# Antibody Fv mutations against Paenibacillus RNA polymerase subunit sigma

Target, RNA polymerase subunit sigma from Paenibacillus: MPDASNRSEHARVQSIVEQVQQGSTEAYSELIHIFQRRIYVYCHYLLGNNEEAEDAVQEVLVKGFYEIRRFRPGVSYSAWLYRIAYNHCMNVLKKRKRQRSIIQDYIFSYSSRIAGEVDHSDQIDQLLEQLKPEEKHILILKVIEQYTFDEMEAITGIRNVTLRKKYERIRKKLSSTKQKGGILHARSYGTTK

Starting Fv, numbered sequentially along each chain: VH: EVQLQQSGGELAKPGASVKMSCKSSGYTKTLFSEHWAKQAAGAGLEWIGYIYPYFGIAAYNAAFKGKATLAADKSSSTAYMAAAALTSEDSAVYYCARKTYVVILYWGQGTTLTVSS VL: DVLMTQAPLTLPVSLGDQASISCRSSQALLDGGGDNYFEWYLQKPGQSPALLIYKAFRPASGVPDRFSGSGSGTDFTLKISRVEAEDLGVYYCFQDLHVPFTFGGGTKLEIK

Backbone model:
Amino acid sequence: MPDASNRSEHARVQSIVEQVQQGSTEAYSELIHIFQRRIYVYCHYLLGNNEEAEDAVQEVLVKGFYEIRRFRPGVSYSAWLYRIAYNHCMNVLKKRKRQRSIIQDYIFSYSSRIAGEVDHSDQIDQLLEQLKPEEKHILILKVIEQYTFDEMEAITGIRNVTLRKKYERIRKKLSSTKQKGGILHARSYGTTK
Amino acid sequence: EVQLQQSGGELAKPGASVKMSCKSSGYTKTLFSEHWAKQAAGAGLEWIGYIYPYFGIAAYNAAFKGKATLAADKSSSTAYMAAAALTSEDSAVYYCARKTYVVILYWGQGTTLTVSS
Amino acid sequence: DVLMTQAPLTLPVSLGDQASISCRSSQALLDGGGDNYFEWYLQKPGQSPALLIYKAFRPASGVPDRFSGSGSGTDFTLKISRVEAEDLGVYYCFQDLHVPFTFGGGTKLEIK
């Protein structure tokens, strides 16, 4: 049962969230440990820039800490963090677009200095580079985090039917370029959910 | 690249306290955690705990709760470990280490603590 | 606490030999995302520990390809295809999934 491992992780996260909500700021370190790498990788794939991804993960986890008292269990805490991360990354991309006409060369070579902290093949980066930010968001939520489409509707605000159609188009794009990334293969079992 | 420079060796009497430091230089981020480990002479490594400097939040191995206290000064990029009520069993080399978003990668050179009997 | 049991405790070799070190954890180290939170460190004489392998099989930067890691869940193995003098020292396994994080007891690789 692949759901046993994922469900026990979700239950563990919910228990930690409740401890933090009841005043245990020390318990928040466990949430940082669980999510730090995941949020960093997510932001890195959306932004394509190590330094911006590091700033983003800090902003997401800081906001996650200060807003945790207002978190309602209608969606999972991880879904709520990914919503914060998505919104932050879209703001960064929006600012980047506005500044492009003034500072066109600022991004010339920084991505070539990526540290081994996102230690995946260039094939994964090439596949994801072909996707729009919304498509990367959908792919990461469905494949890497293994959310159902109903859960993704709660996270994204996009109707389940539309998410299914968008995901199918993403799958077709990736099939035509031959999936070589371990991350997509390692987390794609149980595709019916 | 991150470099960690630990404070010099300490000689202490039983019952005393010590405070050792770990200064980071190079590429560092405040959400990298600082970890501490103990290695007694002829023994293996034992994880003490970590601190997230940005939040000032620490977690400890239960075996070191009450013995070790972790702190960080973000402005000087320095982490500290204090140890109290020292006994000869606290004699060891103490390492600081920095965890990236993925793994503990960077290690200090170690601080030797000798508690006389 | 997760107990990390290494074998052997001492591994005498001749230069050029193949070496194999095992580590067993008392709890699974595989998370829901398919990653094993398991590392190998080498501590050479008089030095600090240095990362060799992370996430069970991924080599750290600069680690020679004669080092390989394998295993999943609770059983992990480090192999050295042709031992060189610079490989001598104590090898530690480490888990960073369950707090408190824990090391194995170490395996000393030494010349026969």

All structures here are computer models, and the binding effects are predicted from them rather than measured.

Mutant 1. VH Y52N + VH K99R + VL Y54L. In the starting Fv, VH Y52 lies against target S29 and I32, VH K99 grazes target H33 and Q36, and VL Y54 just reaches target D119. Swap in these mutations and the Fv is predicted to be a weaker binder. The model cannot place it reliably, so its new contacts are unknown. Losing the VH Y52 ring is a plausible cause, though it is not isolated.

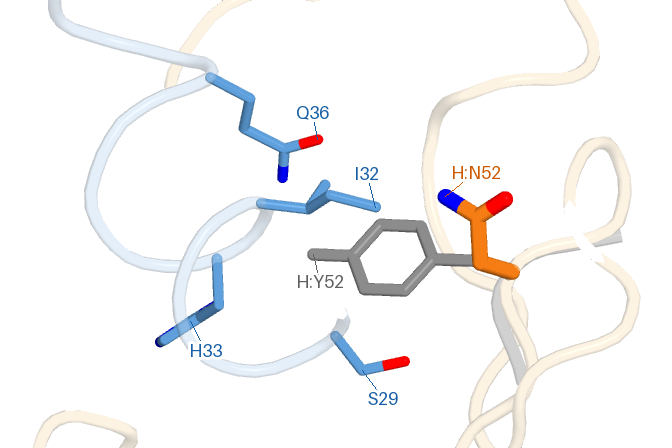
VH Y52N, with the old side chain in gray, the new one in orange, and target S29, I32, H33 and Q36 in blue. Throughout, dashed lines are the polar contacts of just the one model drawn; a bond that most other predictions lack is treated as absent in the text.

Mutant 2. VH F32L + Y50T + Y52L. VH F32 brushes target Q36, VH Y50 rests on and hydrogen-bonds to target S29, and VH Y52 covers target S29 and I32. This variant is predicted to lose much of its affinity, and no dependable binding geometry emerges. The smaller replacements probably cannot cover the target helix as the neighboring CDR-H2 tyrosines do.

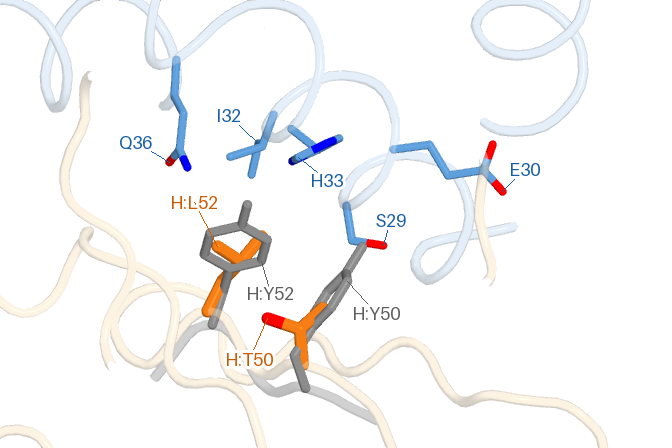
VH Y52L and Y50T with target S29, E30, I32, H33 and Q36.

Mutant 3. VH Y54M + VH V102H + VL Y54E. VH Y54 sits against target Q58 and V62. VH V102 has only glancing contact with target R37 and E117, as does VL Y54 with target D119. The predicted call is worse, with the placement uncertain. Losing the VH ring or putting a glutamate near acidic target D119 could each contribute.

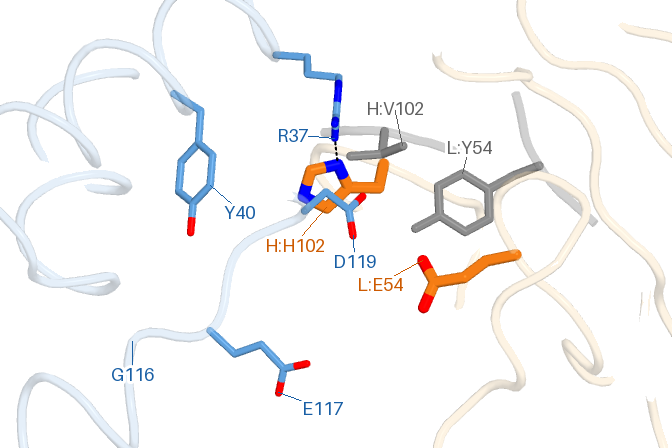
VH V102H and VL Y54E with target R37, Y40, G116, E117 and D119.

Mutant 4. VH A58K. The alanine, in CDR-H2, only skims target E26. Relative to the current lead, still the starting Fv, the mutation is predicted to be strongly detrimental to binding. The model settles on no clear complex. A lysine near a glutamate might look attractive, and the contacts do not explain the loss.

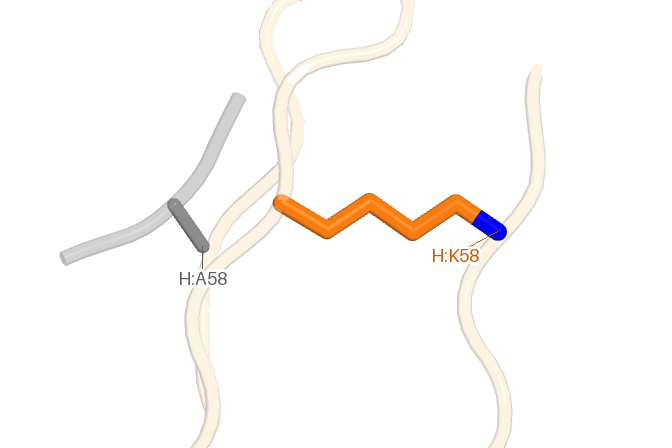
VH A58K, with no target residue close enough to be drawn.

Mutant 5. VH Y54R + VH L105Y + VL F101H. VH Y54 contacts target Q58 and V62, VH L105 has no stable partner on the target, and VL F101 leans on target H33. Carrying these mutations, the modelled complex appears far less stable than the current lead, and its geometry is unreliable. Both contacting aromatics become more polar, which may spoil their packing.

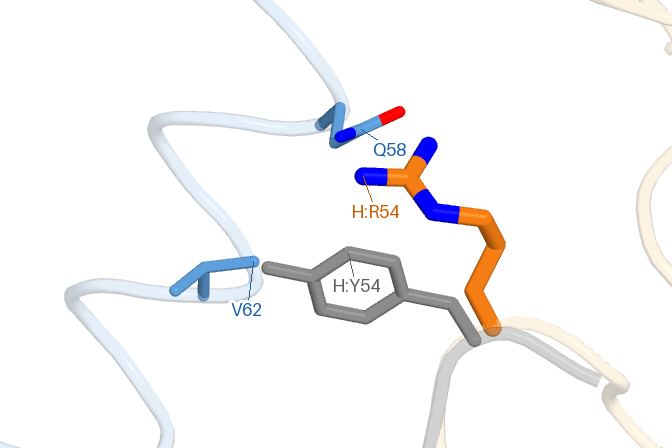
VH Y54R, laid onto the earlier design's pose, with target Q58 and V62.

Mutant 6. VH Y54N + VH I57L + VL F101S. VH Y54 meets target Q58 and V62, VH I57 lies along target E26, Y28 and S29, and VL F101 meets target H33. The predicted effect on binding is very unfavorable, again without a trustworthy placement. Small polar side chains probably cannot stand in for the rings, but no mutation can be blamed individually.

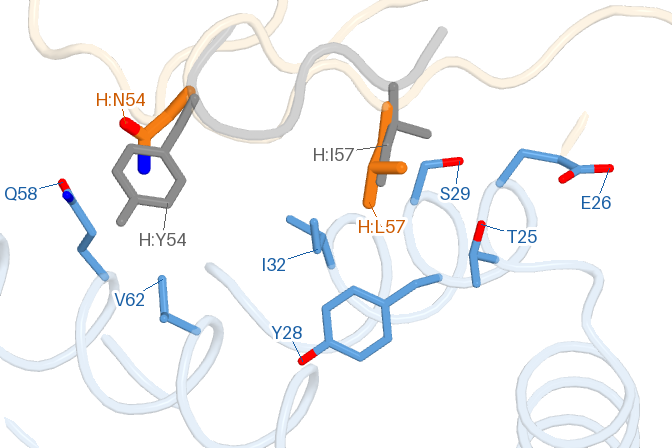
VH I57L and Y54N with target T25, E26, Y28, S29, I32, Q58 and V62.

Mutant 7. VH T100Y. This CDR-H3 threonine makes marginal contact with target Q36. Swap in tyrosine and the Fv is predicted to be a much weaker binder. The complex is too uncertain for contacts to explain why. One possibility is that the bulky ring disturbs the loop that presents VH Y101 to the target.

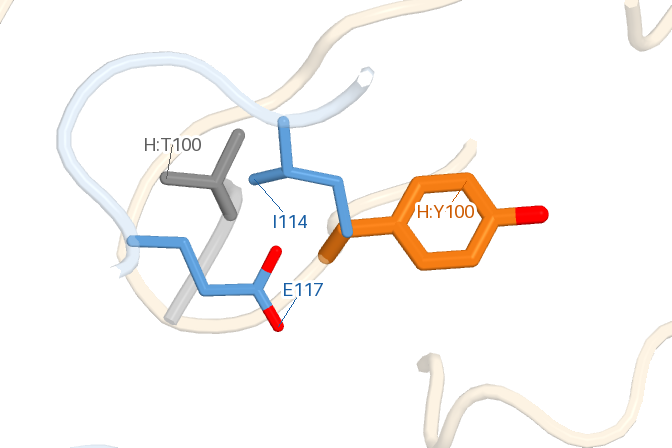
VH T100Y with target I114 and E117.

Mutant 8. VL G32S + G33Q + R58T. In CDR-L1, VL G32 grazes target S5, N6 and E9, while VL G33 makes no lasting contact. VL R58 just reaches target D119. This variant gains predicted affinity and becomes the current lead. VL S32 rests on target N6 and hydrogen-bonds to target E9 and R38. VL Q33 lies against target R38 and hydrogen-bonds to target E145. VL T58 has no steady contact, and VL K55 now sits near the like charge of target R37. The gain plausibly comes from side chains filling space the glycines left open, although no mutation is tested alone.

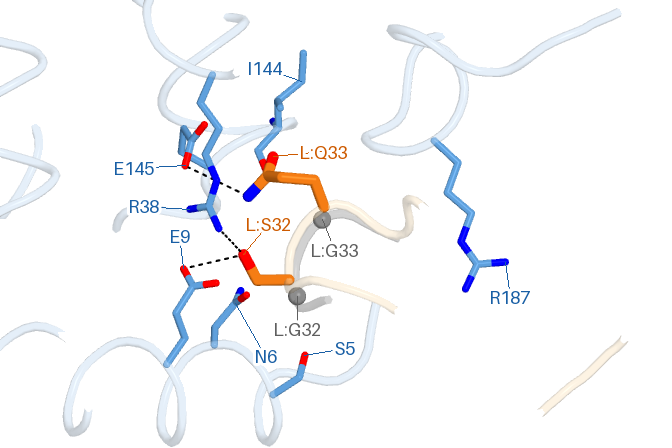
VL G32S and G33Q with target S5, N6, E9, R38, I144, E145 and R187.

Mutant 9. VH I57L + VL G34N + VL L97I. In the current lead, VH I57 touches target T25, E26 and S29, VL G34 has no regular partner, and VL L97 brushes target R12 and H33. The predicted call is no real difference, so the lead stays. VH L57 lies against target Y28, VL N34 finds no partner, and VL I97 only skims target H33. Elsewhere, VH Y27 gains a hydrogen bond to target E54, VL Q33 reaches target I144, and VL Y37 reaches target R37. Gains and losses may be cancelling.

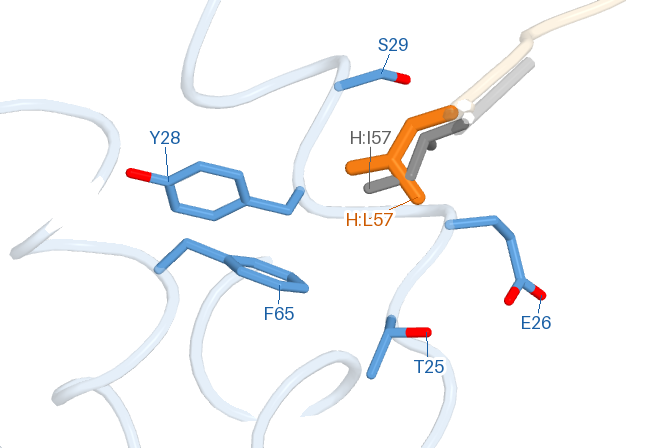
VH I57L with target T25, E26, Y28, S29 and F65.

Mutant 10. VH L31T + F32V + Y101N. VH L31 contacts target Q58 and makes a backbone hydrogen bond to target Q36, which VH F32 grazes. VH Y101 nestles among target Q36, Y40, E54 and V57. The combination is predicted to be detrimental relative to the current lead. The Fv shifts, with VH T31 against target Q36 and V57, VH V32 out of steady contact, and VH N101 only brushing target Q36, Y40 and E117. New contacts from VH T28 and T30 to target Q58, and a salt bridge from VH K29 to target E54, apparently fail to compensate. Losing the broad VH Y101 ring is a likely contributor.

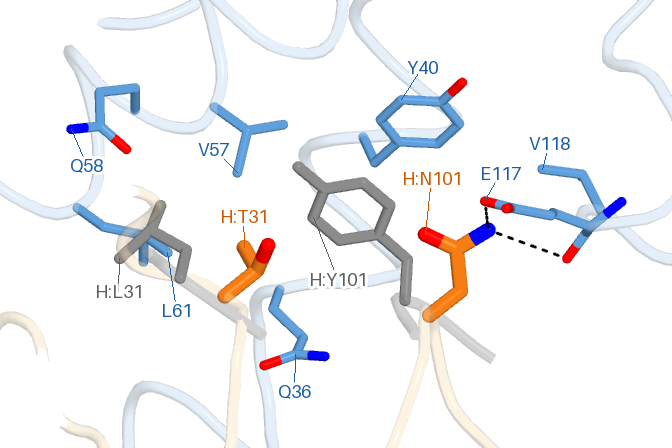
VH Y101N and L31T with target Q36, Y40, V57, Q58, L61, E117 and V118.

Mutant 11. VL S32V. The serine touches target N6 and hydrogen-bonds to target E9 and R38. Carrying valine, the modelled complex appears about as stable as the current lead, which keeps serine. VL V32 sits against target N6 and E9 without those hydrogen bonds. They therefore seem dispensable, perhaps because added packing offsets their loss.

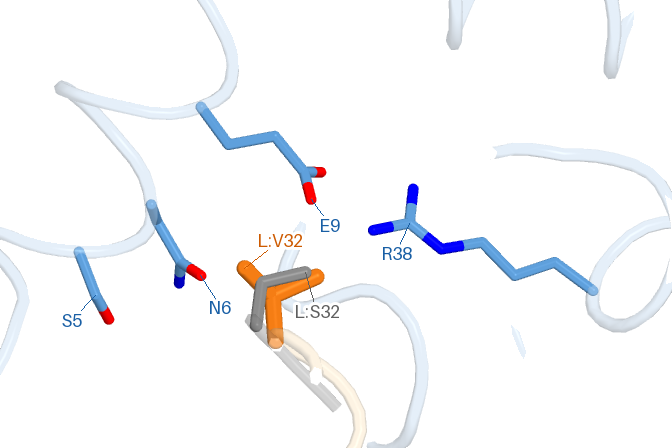
VL S32V with target S5, N6, E9 and R38.

Mutant 12. VL H98L. This CDR-L3 histidine has no consistent contact with the target. The predicted effect on binding is strongly favorable, and the mutant becomes the current lead. VL L98 settles against target R12. Arginine has a nonpolar stem below its charged tip, and leucine probably covers it better than the more polar histidine can.

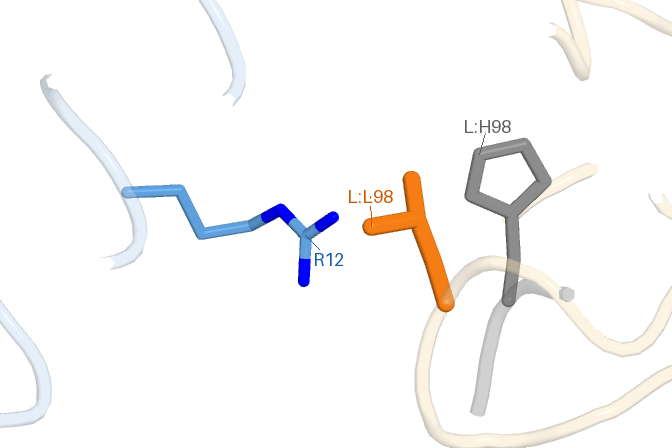
VL H98L with target R12.

Mutant 13. VH I57L. The isoleucine now lies along target T25, E26, Y28 and S29. Swap in leucine alone and the Fv is predicted to be a stronger binder, making it the current lead. VH L57 keeps target E26 and Y28, gives up target T25 and S29, and reaches target F65. Branching farther from the backbone may suit this aromatic patch. The same mutation brings no net gain in mutants 6 and 9, where companion mutations or the earlier backgrounds may mask it.

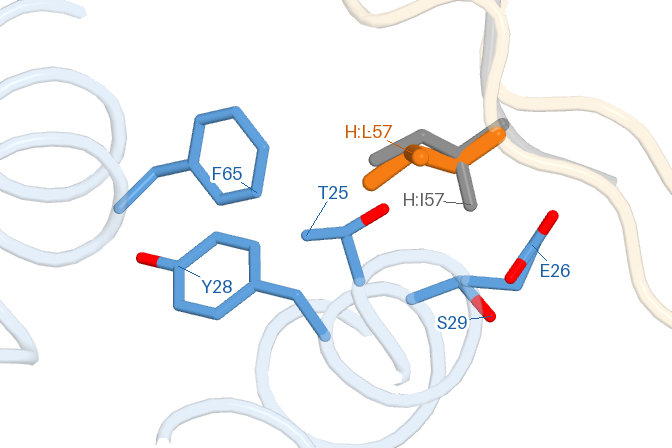
VH I57L with target T25, E26, Y28, S29 and F65.

Mutant 14. VH L31F. The leucine rests on target V57 and Q58, and its backbone hydrogen-bonds to target Q36. This variant loses predicted affinity and is not kept. VH F31 retains the hydrogen bond and contacts target Q58, L61 and V62, but leaves target V57, while VH F55 loses target L61. The larger ring seems to compete with VH F55 for the same hydrophobic surface.

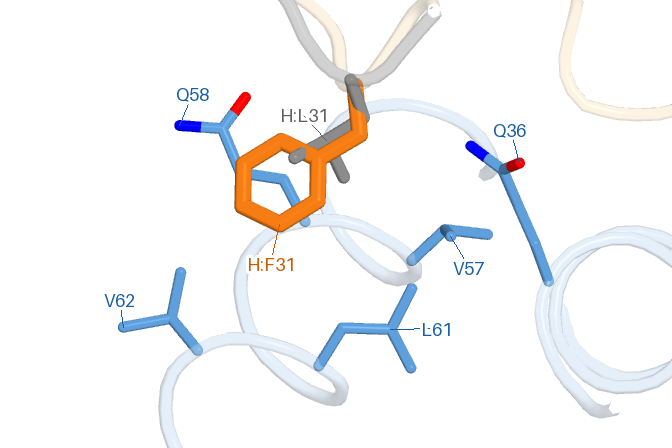
VH L31F with target Q36, V57, Q58, L61 and V62.

Mutant 15. VH Y52E. The tyrosine covers target S29 and I32. The predicted call is far worse, and the lead is unchanged. VH E52 touches only target I32. VH Y50 loses its hydrogen bond to target S29, VH F55 loses target L61, and VH Y101 loses target R37. New contacts appear from VH T30 to target E54 and from VH V102 and VL Y37 to target R37, apparently without making up the loss. The ring probably both covers the helix and supports its neighbors, consistent with the asparagine and leucine in mutants 1 and 2.

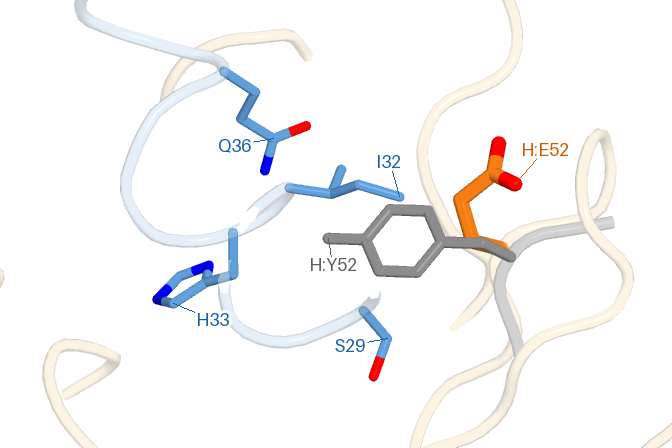
VH Y52E with target S29, I32, H33 and Q36.

The best design overall is mutant 13, carrying VH I57L and VL G32S + G33Q + R58T + H98L. It has a confidently modelled interface and is predicted to bind far better than the starting Fv.

Final Fv: VH: EVQLQQSGGELAKPGASVKMSCKSSGYTKTLFSEHWAKQAAGAGLEWIGYIYPYFGLAAYNAAFKGKATLAADKSSSTAYMAAAALTSEDSAVYYCARKTYVVILYWGQGTTLTVSS VL: DVLMTQAPLTLPVSLGDQASISCRSSQALLDSQGDNYFEWYLQKPGQSPALLIYKAFTPASGVPDRFSGSGSGTDFTLKISRVEAEDLGVYYCFQDLLVPFTFGGGTKLEIK

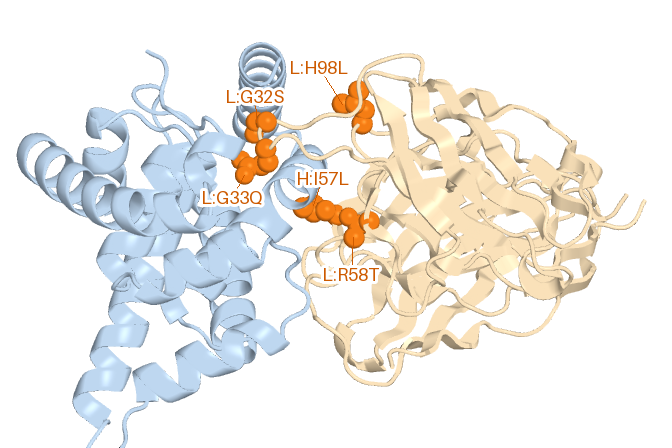
The whole final complex, with the target in pale blue, the Fv in pale orange, and side chains that differ from the start as orange spheres.

Against this target, the predictions favor an aromatic VH core: Y50 and Y52 over target S29, Y54 at target Q58 and V62, F55 on target Y28, I32, L61, V62 and F65, and Y101 among target Q36, R37, Y40, E54 and V57. VL F101 adds a ring against target H33. Of these, only VH Y52 is tested alone. Leucine is favored at VH 31 beside target V57, at VH 57 beside target Y28 and F65, and especially at VL 98 against target R12.

Around this core, the models retain salt bridges from VH K29 to target E54, VL D31 to target R38, VL D35 to target R37, and VL K55 to target D119. They accept serine or valine at VL 32, alongside a glutamine at VL 33 that reaches target E145. They disfavor trading core rings for smaller or charged side chains, phenylalanine at VH 31, lysine at VH 58 and tyrosine at VH 100.